Nanobody substitutions against prophage pi2 protein 38

The target was prophage pi2 protein 38 from Eubacteriales.

Target sequence: MTQIELCNQLKTIGYPVAYHHFTTSPDPPYIVYIRTTDDNISSDYKVHGKFKNYQVELYTVKKDLEAERKIEEILNTIDPEYKTFEEYIQSEQMYQVVYQIKVIERR

Starting nanobody, numbered sequentially along the chain: EVQLVESGGGLVQPGGSLRLSCAASGGTSSTYDYGWFRQAPGKEREFVAAIFLKYGTTAYADSVKGRFTISADNSKNTAYLQMNSLKPEDTAVYYCAKAATPARYDWGQGTLVTVSS

Folding the sequences together gives this model.
Amino acid sequence: MTQIELCNQLKTIGYPVAYHHFTTSPDPPYIVYIRTTDDNISSDYKVHGKFKNYQVELYTVKKDLEAERKIEEILNTIDPEYKTFEEYIQSEQMYQVVYQIKVIERR
Amino acid sequence: EVQLVESGGGLVQPGGSLRLSCAASGGTSSTYDYGWFRQAPGKEREFVAAIFLKYGTTAYADSVKGRFTISADNSKNTAYLQMNSLKPEDTAVYYCAKAATPARYDWGQGTLVTVSS
Repeated sequence: MTQIELCNQLKTIGYPVAYHHFTTSPDPPYIVYIRTTDDNISSDYKVHGKFKNYQVELYTVKKDLEAERKIEEILNTIDPEYKTFEEYIQSEQMYQVVYQIKVIERR
Repeated sequence: EVQLVESGGGLVQPGGSLRLSCAASGGTSSTYDYGWFRQAPGKEREFVAAIFLKYGTTAYADSVKGRFTISADNSKNTAYLQMNSLKPEDTAVYYCAKAATPARYDWGQGTLVTVSS
């Protein structure tokens, strides 16, 4: 799966999606995804191929289980062992749900 | 509100190195992510690097990956950008940023980096 394919799948949810950040502040809910630096482990001594790490972030005003379910359905097809973190950002009065995924890179 | 002060910019030859610093002060600090952005003359501000201390991850623009390294020292409320193998294309004003969300950033004043022979 490529970065473009990940972006396109996230966009099917219907919220604004950006890589890294938004230049113009959207109304929540919105999603960002970011490639992180826990880069490929050499496959010299492993069976599986190379992968890329992504951080997918959901921002909502209220705790929004439907929004989370939509993202999680996509992530389960990509990396069913994804990690999830949640925080309430008091200064912005929003929930942040962060997913950390590993995506098998296609050449 | 967080105040951010960048330093370490200057003139450097292609292939050289610089280390930028960003001192953060003021505001109510939860462990905000630090970011570096840059803006070349006549261009939009672009993402360079981010560190997500809460999650233990970093991110880089493809154009700087392998050459630049972001780090932070929470005890000093300071973030750093180590820039190696500098190219003329890296010439820009570099801005430190902290964000509560990816839609709202607090910005420093910027520090000029010029890569030229």

All structures and binding effects described here were computed, not measured.

1. The binder mutant carrying Thr58→Val and Pro102→Leu was predicted to bind about as well as the starting design, which remained the running best. In CDR2, Val58 kept the backbone hydrogen bond to target Thr37 and traded a side-chain bond for packing against target Thr37 and Asp39. In CDR3, proline had touched target His21, Tyr30, Val32 and Tyr59 and bonded to the backbone of target Phe22; leucine retained only the Val32 contact.

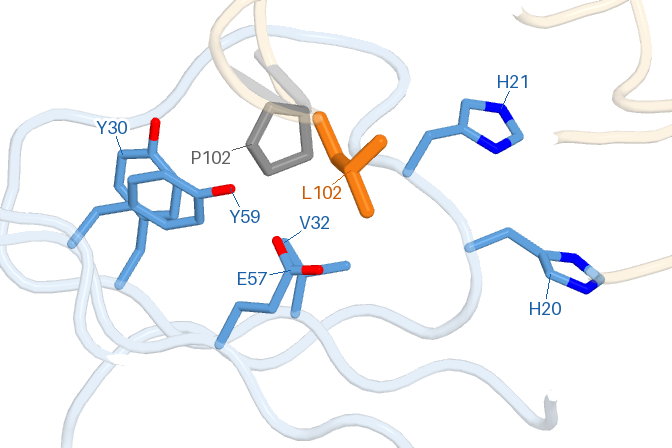
Pro102→Leu is shown with the old side chain gray, the new one orange, and target residues including His21, Tyr30, Val32 and Tyr59 blue. Only one of the repeated predictions is pictured each time, with dashes for its possible hydrogen bonds; the discussion ignores those that don't recur across predictions.

2. With Pro102→Ser alone, predicted binding was about the same, and proline stayed. Serine preserved the backbone bond to target Phe22 and the contact with target Val32, while adding hydrogen bonds to target Glu57 and Tyr59. These polar contacts may have offset the lost packing against aromatic rings.

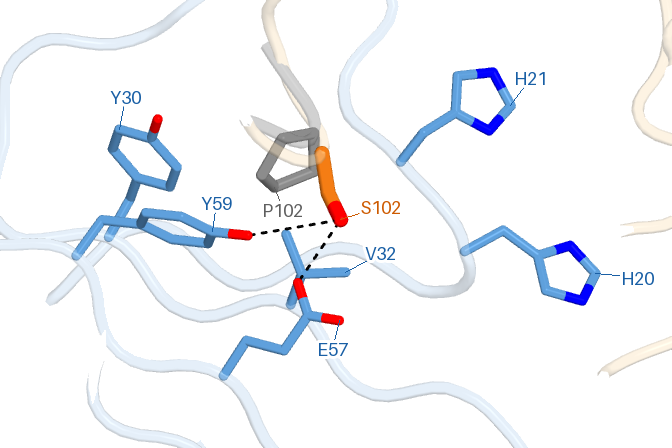
Pro102→Ser is shown with target Val32, Glu57 and Tyr59.

3. With Ala103→Gln in CDR3, the binder's modelled hold was essentially unchanged, and the substitution was not kept. Alanine already lay against target Ser25 and Tyr30. Glutamine's amide bonded to both and to the backbone of target Pro26, but the cost of ordering and desolvating a flexible side chain may have cancelled the benefit.

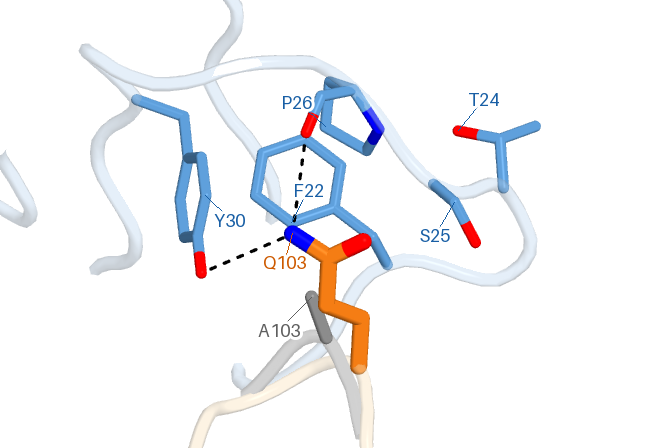
Ala103→Gln is shown beside target Ser25, Pro26 and Tyr30.

4. When Ala59→Gln was modelled, it appeared to impair binding severely and was discarded. This CDR2 alanine had rested on target Ile34, whereas the mutant could not be placed reliably on the target. A long polar side chain plausibly did not fit where a methyl group met a hydrophobic surface.

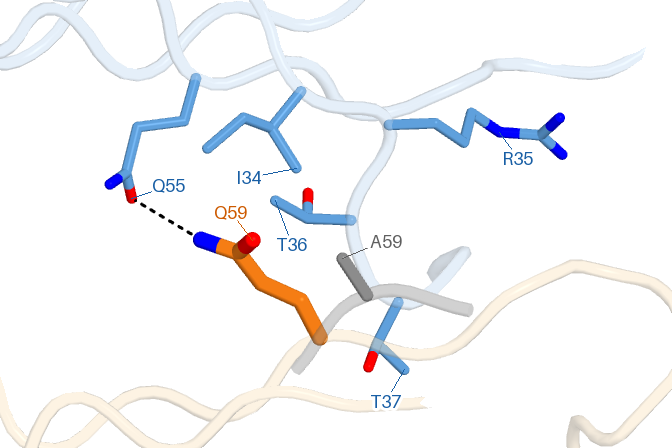
Ala59→Gln is shown near target Ile34, Arg35 and Thr36.

5. In silico, the affinity of the Tyr32→Ile mutant was on par with the running best, so tyrosine stayed. This CDR1 residue had only grazed target Ser91, and isoleucine made no lasting contact, suggesting there was little to lose in this design.

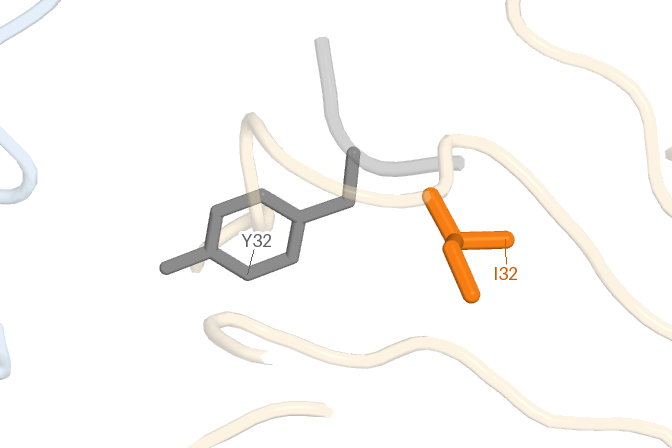
Tyr32→Ile is shown with the old binder overlaid on the new pose and no target residue close enough to draw.

6. The mutant combining Tyr55→Phe and Tyr105→Phe was predicted to be a stronger binder and became the running best. In CDR2, Phe55 gave up a hydrogen bond to target Gln96, stayed against target Phe85 and Val98, and also met target Gln55. Binder Lys54 picked up a bond to that Gln96 while losing its packing on target Glu87. In CDR3, Phe105 touched target His20 as well as His21. Removing a hydroxyl may have suited the hydrophobic patch under Phe55, but this pair did not separate the two effects.

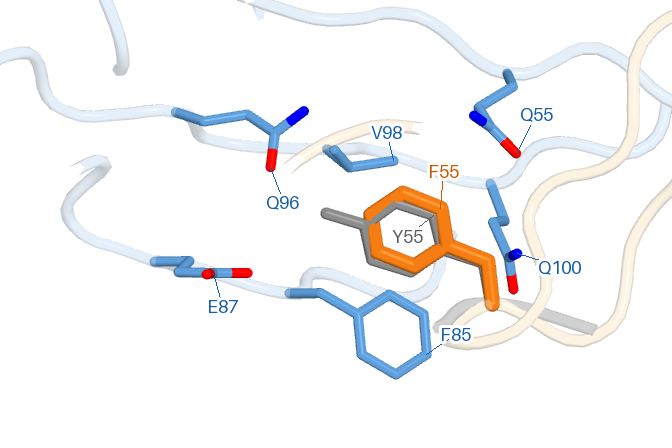
Tyr55→Phe is shown among target Gln55, Phe85, Gln96 and Val98.

7. With Thr101→Phe, predicted binding was far worse, and threonine was retained. This CDR3 residue had hydrogen-bonded to target Tyr30 and nestled against target Tyr59 and Glu92. Phenylalanine found no stable contact, the pose shifted, and the bonds from binder Pro102 to target Phe22 and binder Thr57 to target Gln55 disappeared. The ring was probably too bulky for the site.

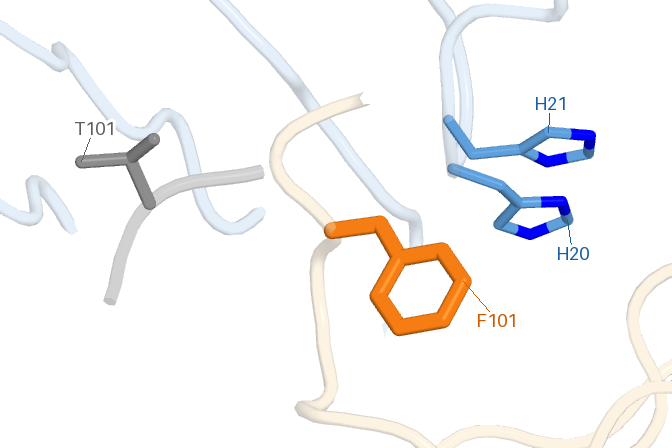
Thr101→Phe is shown with target His20 and His21, the old binder overlaid on the new pose.

8. With Ser30→Lys present, the computed hold on the target stayed about level, and the running best stood. Neither side chain at this CDR1 position engaged the target consistently. The bond from binder Lys54 to target Gln96 was lost without evident cost.

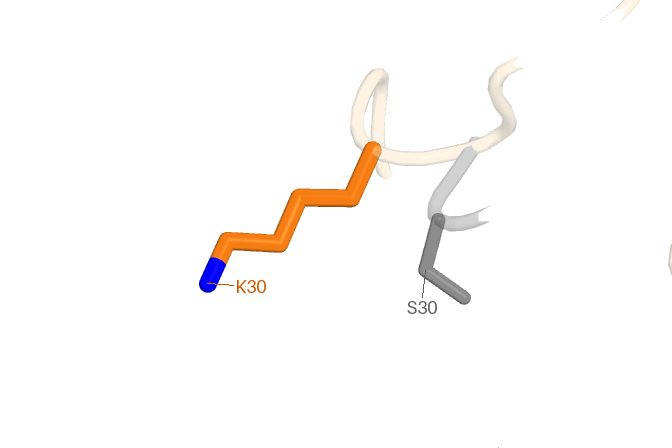
Ser30→Lys is shown with the old binder overlaid on the new pose and no target residue within drawing range.

9. Modelled together, Ala59→Gln and Thr101→Arg appeared to impair binding greatly, and neither was kept. The original residues had contacted target Ile34 and target Tyr30, Tyr59 and Glu92, respectively; the mutant had no dependable pose. Because Gln59 had been very damaging alone, arginine's share could not be judged.

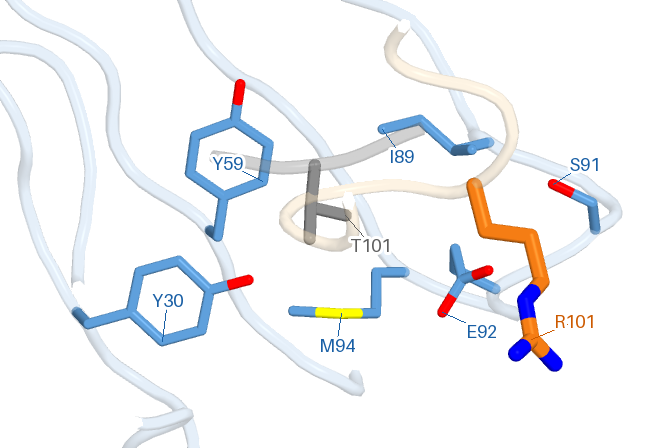
Thr101→Arg is shown overlaid on the earlier design's pose, with target Tyr30, Tyr59 and Glu92.

10. The computed affinity of the Pro102→Arg mutant declined relative to the running best, so it was dropped. Arginine formed a salt bridge with target Glu57 and kept the contacts with target Phe22, Val32 and Tyr59, but lost target Tyr30. The charge pair apparently did not repay the cost of fitting a long, flexible residue in place of compact proline.

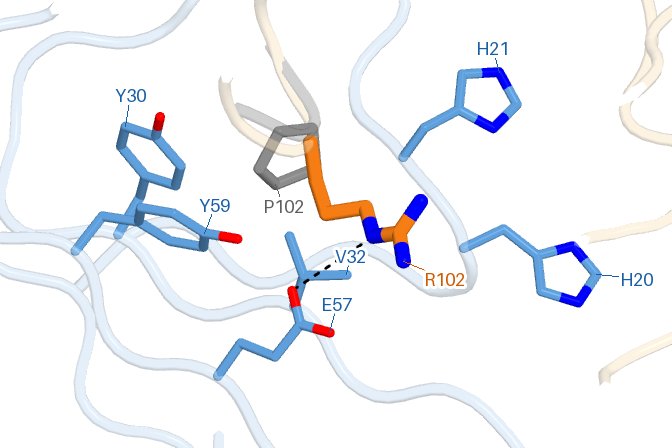
Pro102→Arg is shown with target Tyr30, Val32, Glu57 and Tyr59.

11. As a variant of the running best, Ala50→Thr was a stronger predicted binder and was carried forward. Alanine in CDR2 had scarcely reached target His20, whereas threonine hydrogen-bonded to it. That short polar link probably outweighed the contacts lost between binder Lys54, Thr57 and Ala59 and target Gln96, Thr36 and Ile34, respectively.

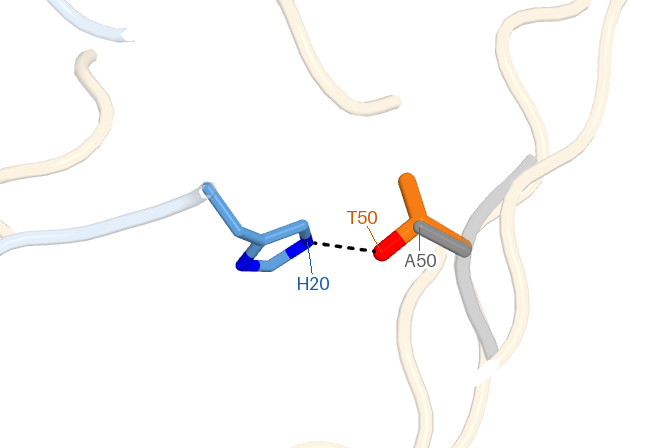
Ala50→Thr is shown beside target His20.

12. The reversion Phe105→Tyr bound about the same in the prediction, and Phe105 stayed. Either ring lay against target His21. The hydroxyl seemed unimportant here, which pointed to binder Phe55 as the likelier source of the gain in mutant 6.

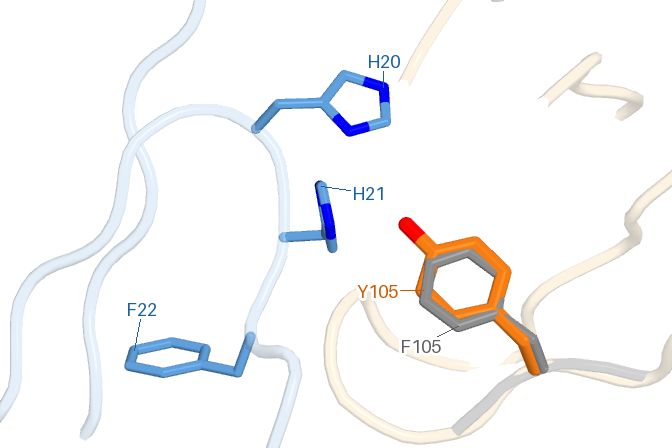
Phe105→Tyr is shown with target His20, His21 and Phe22.

13. With Thr57→Leu and Pro102→Trp present, the modelled hold loosened, and both were rejected. CDR2 position 57 exchanged contact with target Asp38 for target Thr36. Trp102 kept the backbone bond to target Phe22 but lay against target His20 and His21, abandoning Tyr30, Val32 and Tyr59. The indole may have been too large for proline's site, although Leu57 could also have contributed.

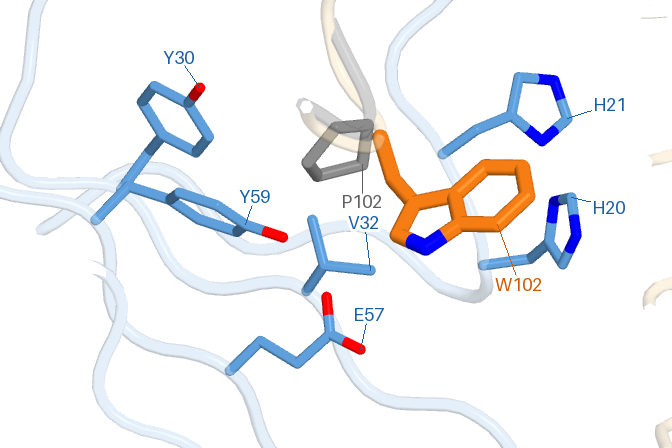
Pro102→Trp is shown with target His20, His21, Tyr30, Val32 and Tyr59.

14. When Thr31→Ser and Thr101→His were modelled, they appeared to weaken binding and were not kept. In CDR1, Ser31 lost threonine's packing on target Gln96 and only brushed target Glu87. His101 preserved the earlier contacts, adding a hydrogen bond to target Glu92 and packing on target Met94. The contacts did not clearly explain the decline, and neither substitution was tested alone.

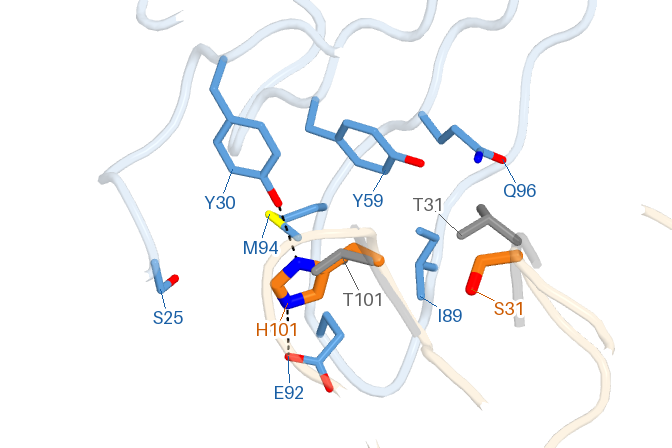
Thr101→His and Thr31→Ser are shown with target Tyr30, Tyr59, Glu92, Met94 and Gln96.

15. In silico, the affinity of the Ala103→Tyr mutant fell below the running best, and alanine stayed. Tyrosine added target Phe22 and Pro26 to the existing contacts with Ser25 and Tyr30. However, binder Thr101 lost its bond to target Tyr30 and its packing on target Tyr59, suggesting that the ring disturbed the loop's seating.

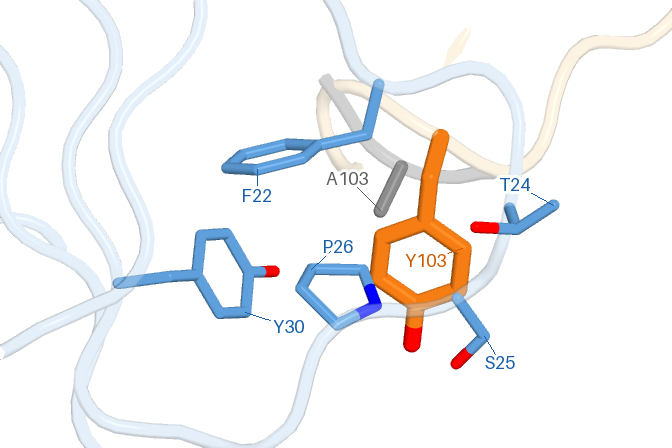
Ala103→Tyr is shown among target Phe22, Ser25, Pro26 and Tyr30.

16. The Phe52→Thr mutant was predicted to be a much weaker binder and was discarded. The CDR2 ring had covered target Ile34, while threonine hardly reached target Gln55. Binder Thr50 also lost its bond to target His20. Although binder Ala59 regained contact with Ile34, its methyl group presumably could not replace a broad hydrophobic face.

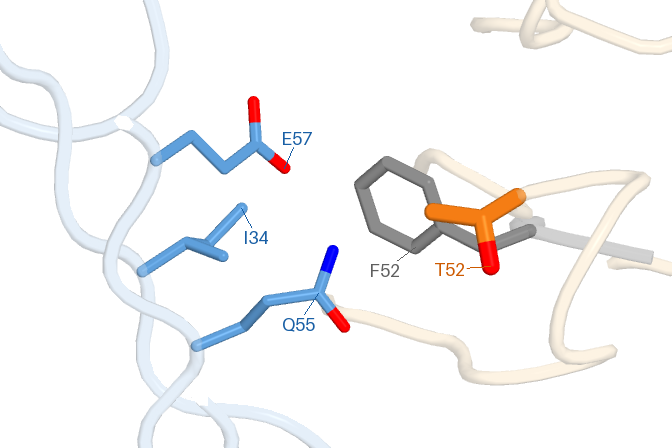
Phe52→Thr is shown with target Ile34, Gln55 and Glu57.

17. With Asp33→Ser, predicted binding was better, and this mutant became the running best. Neither CDR1 residue made steady contact with the target, but neighbouring binder Tyr32 gained a hydrogen bond to target Gln55 and packing on target Glu57 and Gln96. CDR3 meanwhile lost some contact with target Tyr30 and Glu92. The benefit seemed indirect: removing a negative charge may have let Tyr32 settle near the acidic Glu57.

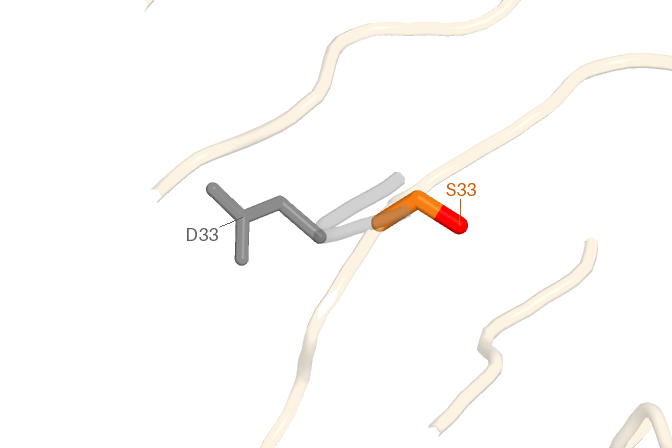
Asp33→Ser is shown with no target residue near enough to draw.

18. With Ser29→Arg and Lys54→Arg present, the predicted hold stayed about the same, and neither was adopted. In CDR1, Arg29 turned a glancing contact with target Ser91 into packing and formed a salt bridge with target Glu92. In CDR2, Arg54 kept the salt bridge to target Glu87 but lost the bond to target Gln96. Binder Tyr32 and Phe52 also lost their contacts with target Gln55, so gains and losses may have balanced.

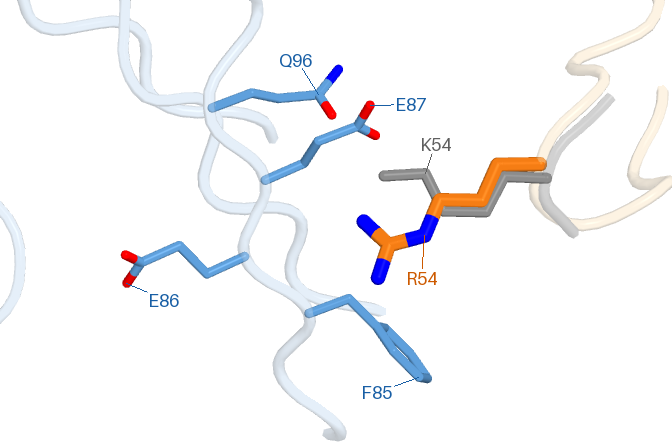
Lys54→Arg is shown with target Phe85, Glu87 and Gln96.

The best design overall carried Asp33→Ser, Ala50→Thr, Tyr55→Phe and Tyr105→Phe. It was predicted to bind far better than the start, with a confidently modelled interface.

Final sequence: EVQLVESGGGLVQPGGSLRLSCAASGGTSSTYSYGWFRQAPGKEREFVATIFLKFGTTAYADSVKGRFTISADNSKNTAYLQMNSLKPEDTAVYYCAKAATPARFDWGQGTLVTVSS

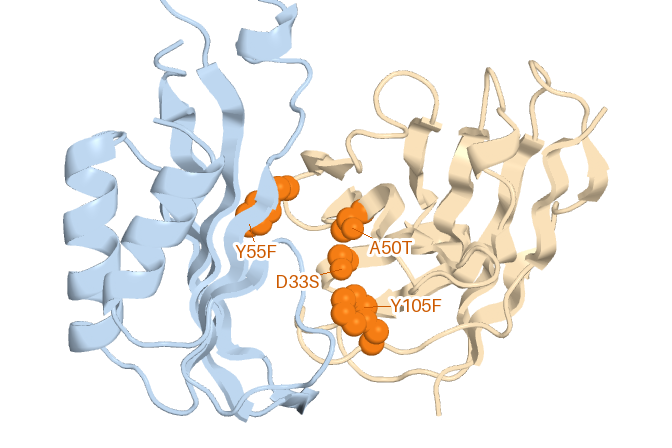
The whole final complex is shown with the target pale blue, the binder pale orange, and side chains that differ from the start as orange spheres.

The predictions favored hydrophobic rings in CDR2 against the target's strands: Phe52 on target Ile34, and probably Phe55 on target Phe85 and Val98. They also favored a small residue at binder position 59, threonine at 50 to bond with target His20, and serine over aspartate at 33, which accompanied closer engagement of binder Tyr32. Binder Phe37, Phe47 and Phe105 covered target His20 and His21. Binder Lys54 and Arg104 paired with target Glu87 and Glu92, and backbone bonds joined binder positions 58 and 102 to target Thr37 and Phe22.

In CDR3, the predictions favored keeping the compact Thr101, Pro102 and Ala103, with Ser102 and Gln103 tolerated. The clearest changes to avoid were Thr52, Gln59 and Phe101, followed by Arg102 and Tyr103. Extra hydrogen bonds or salt bridges from larger side chains often brought no predicted gain, particularly when existing contacts were lost in exchange.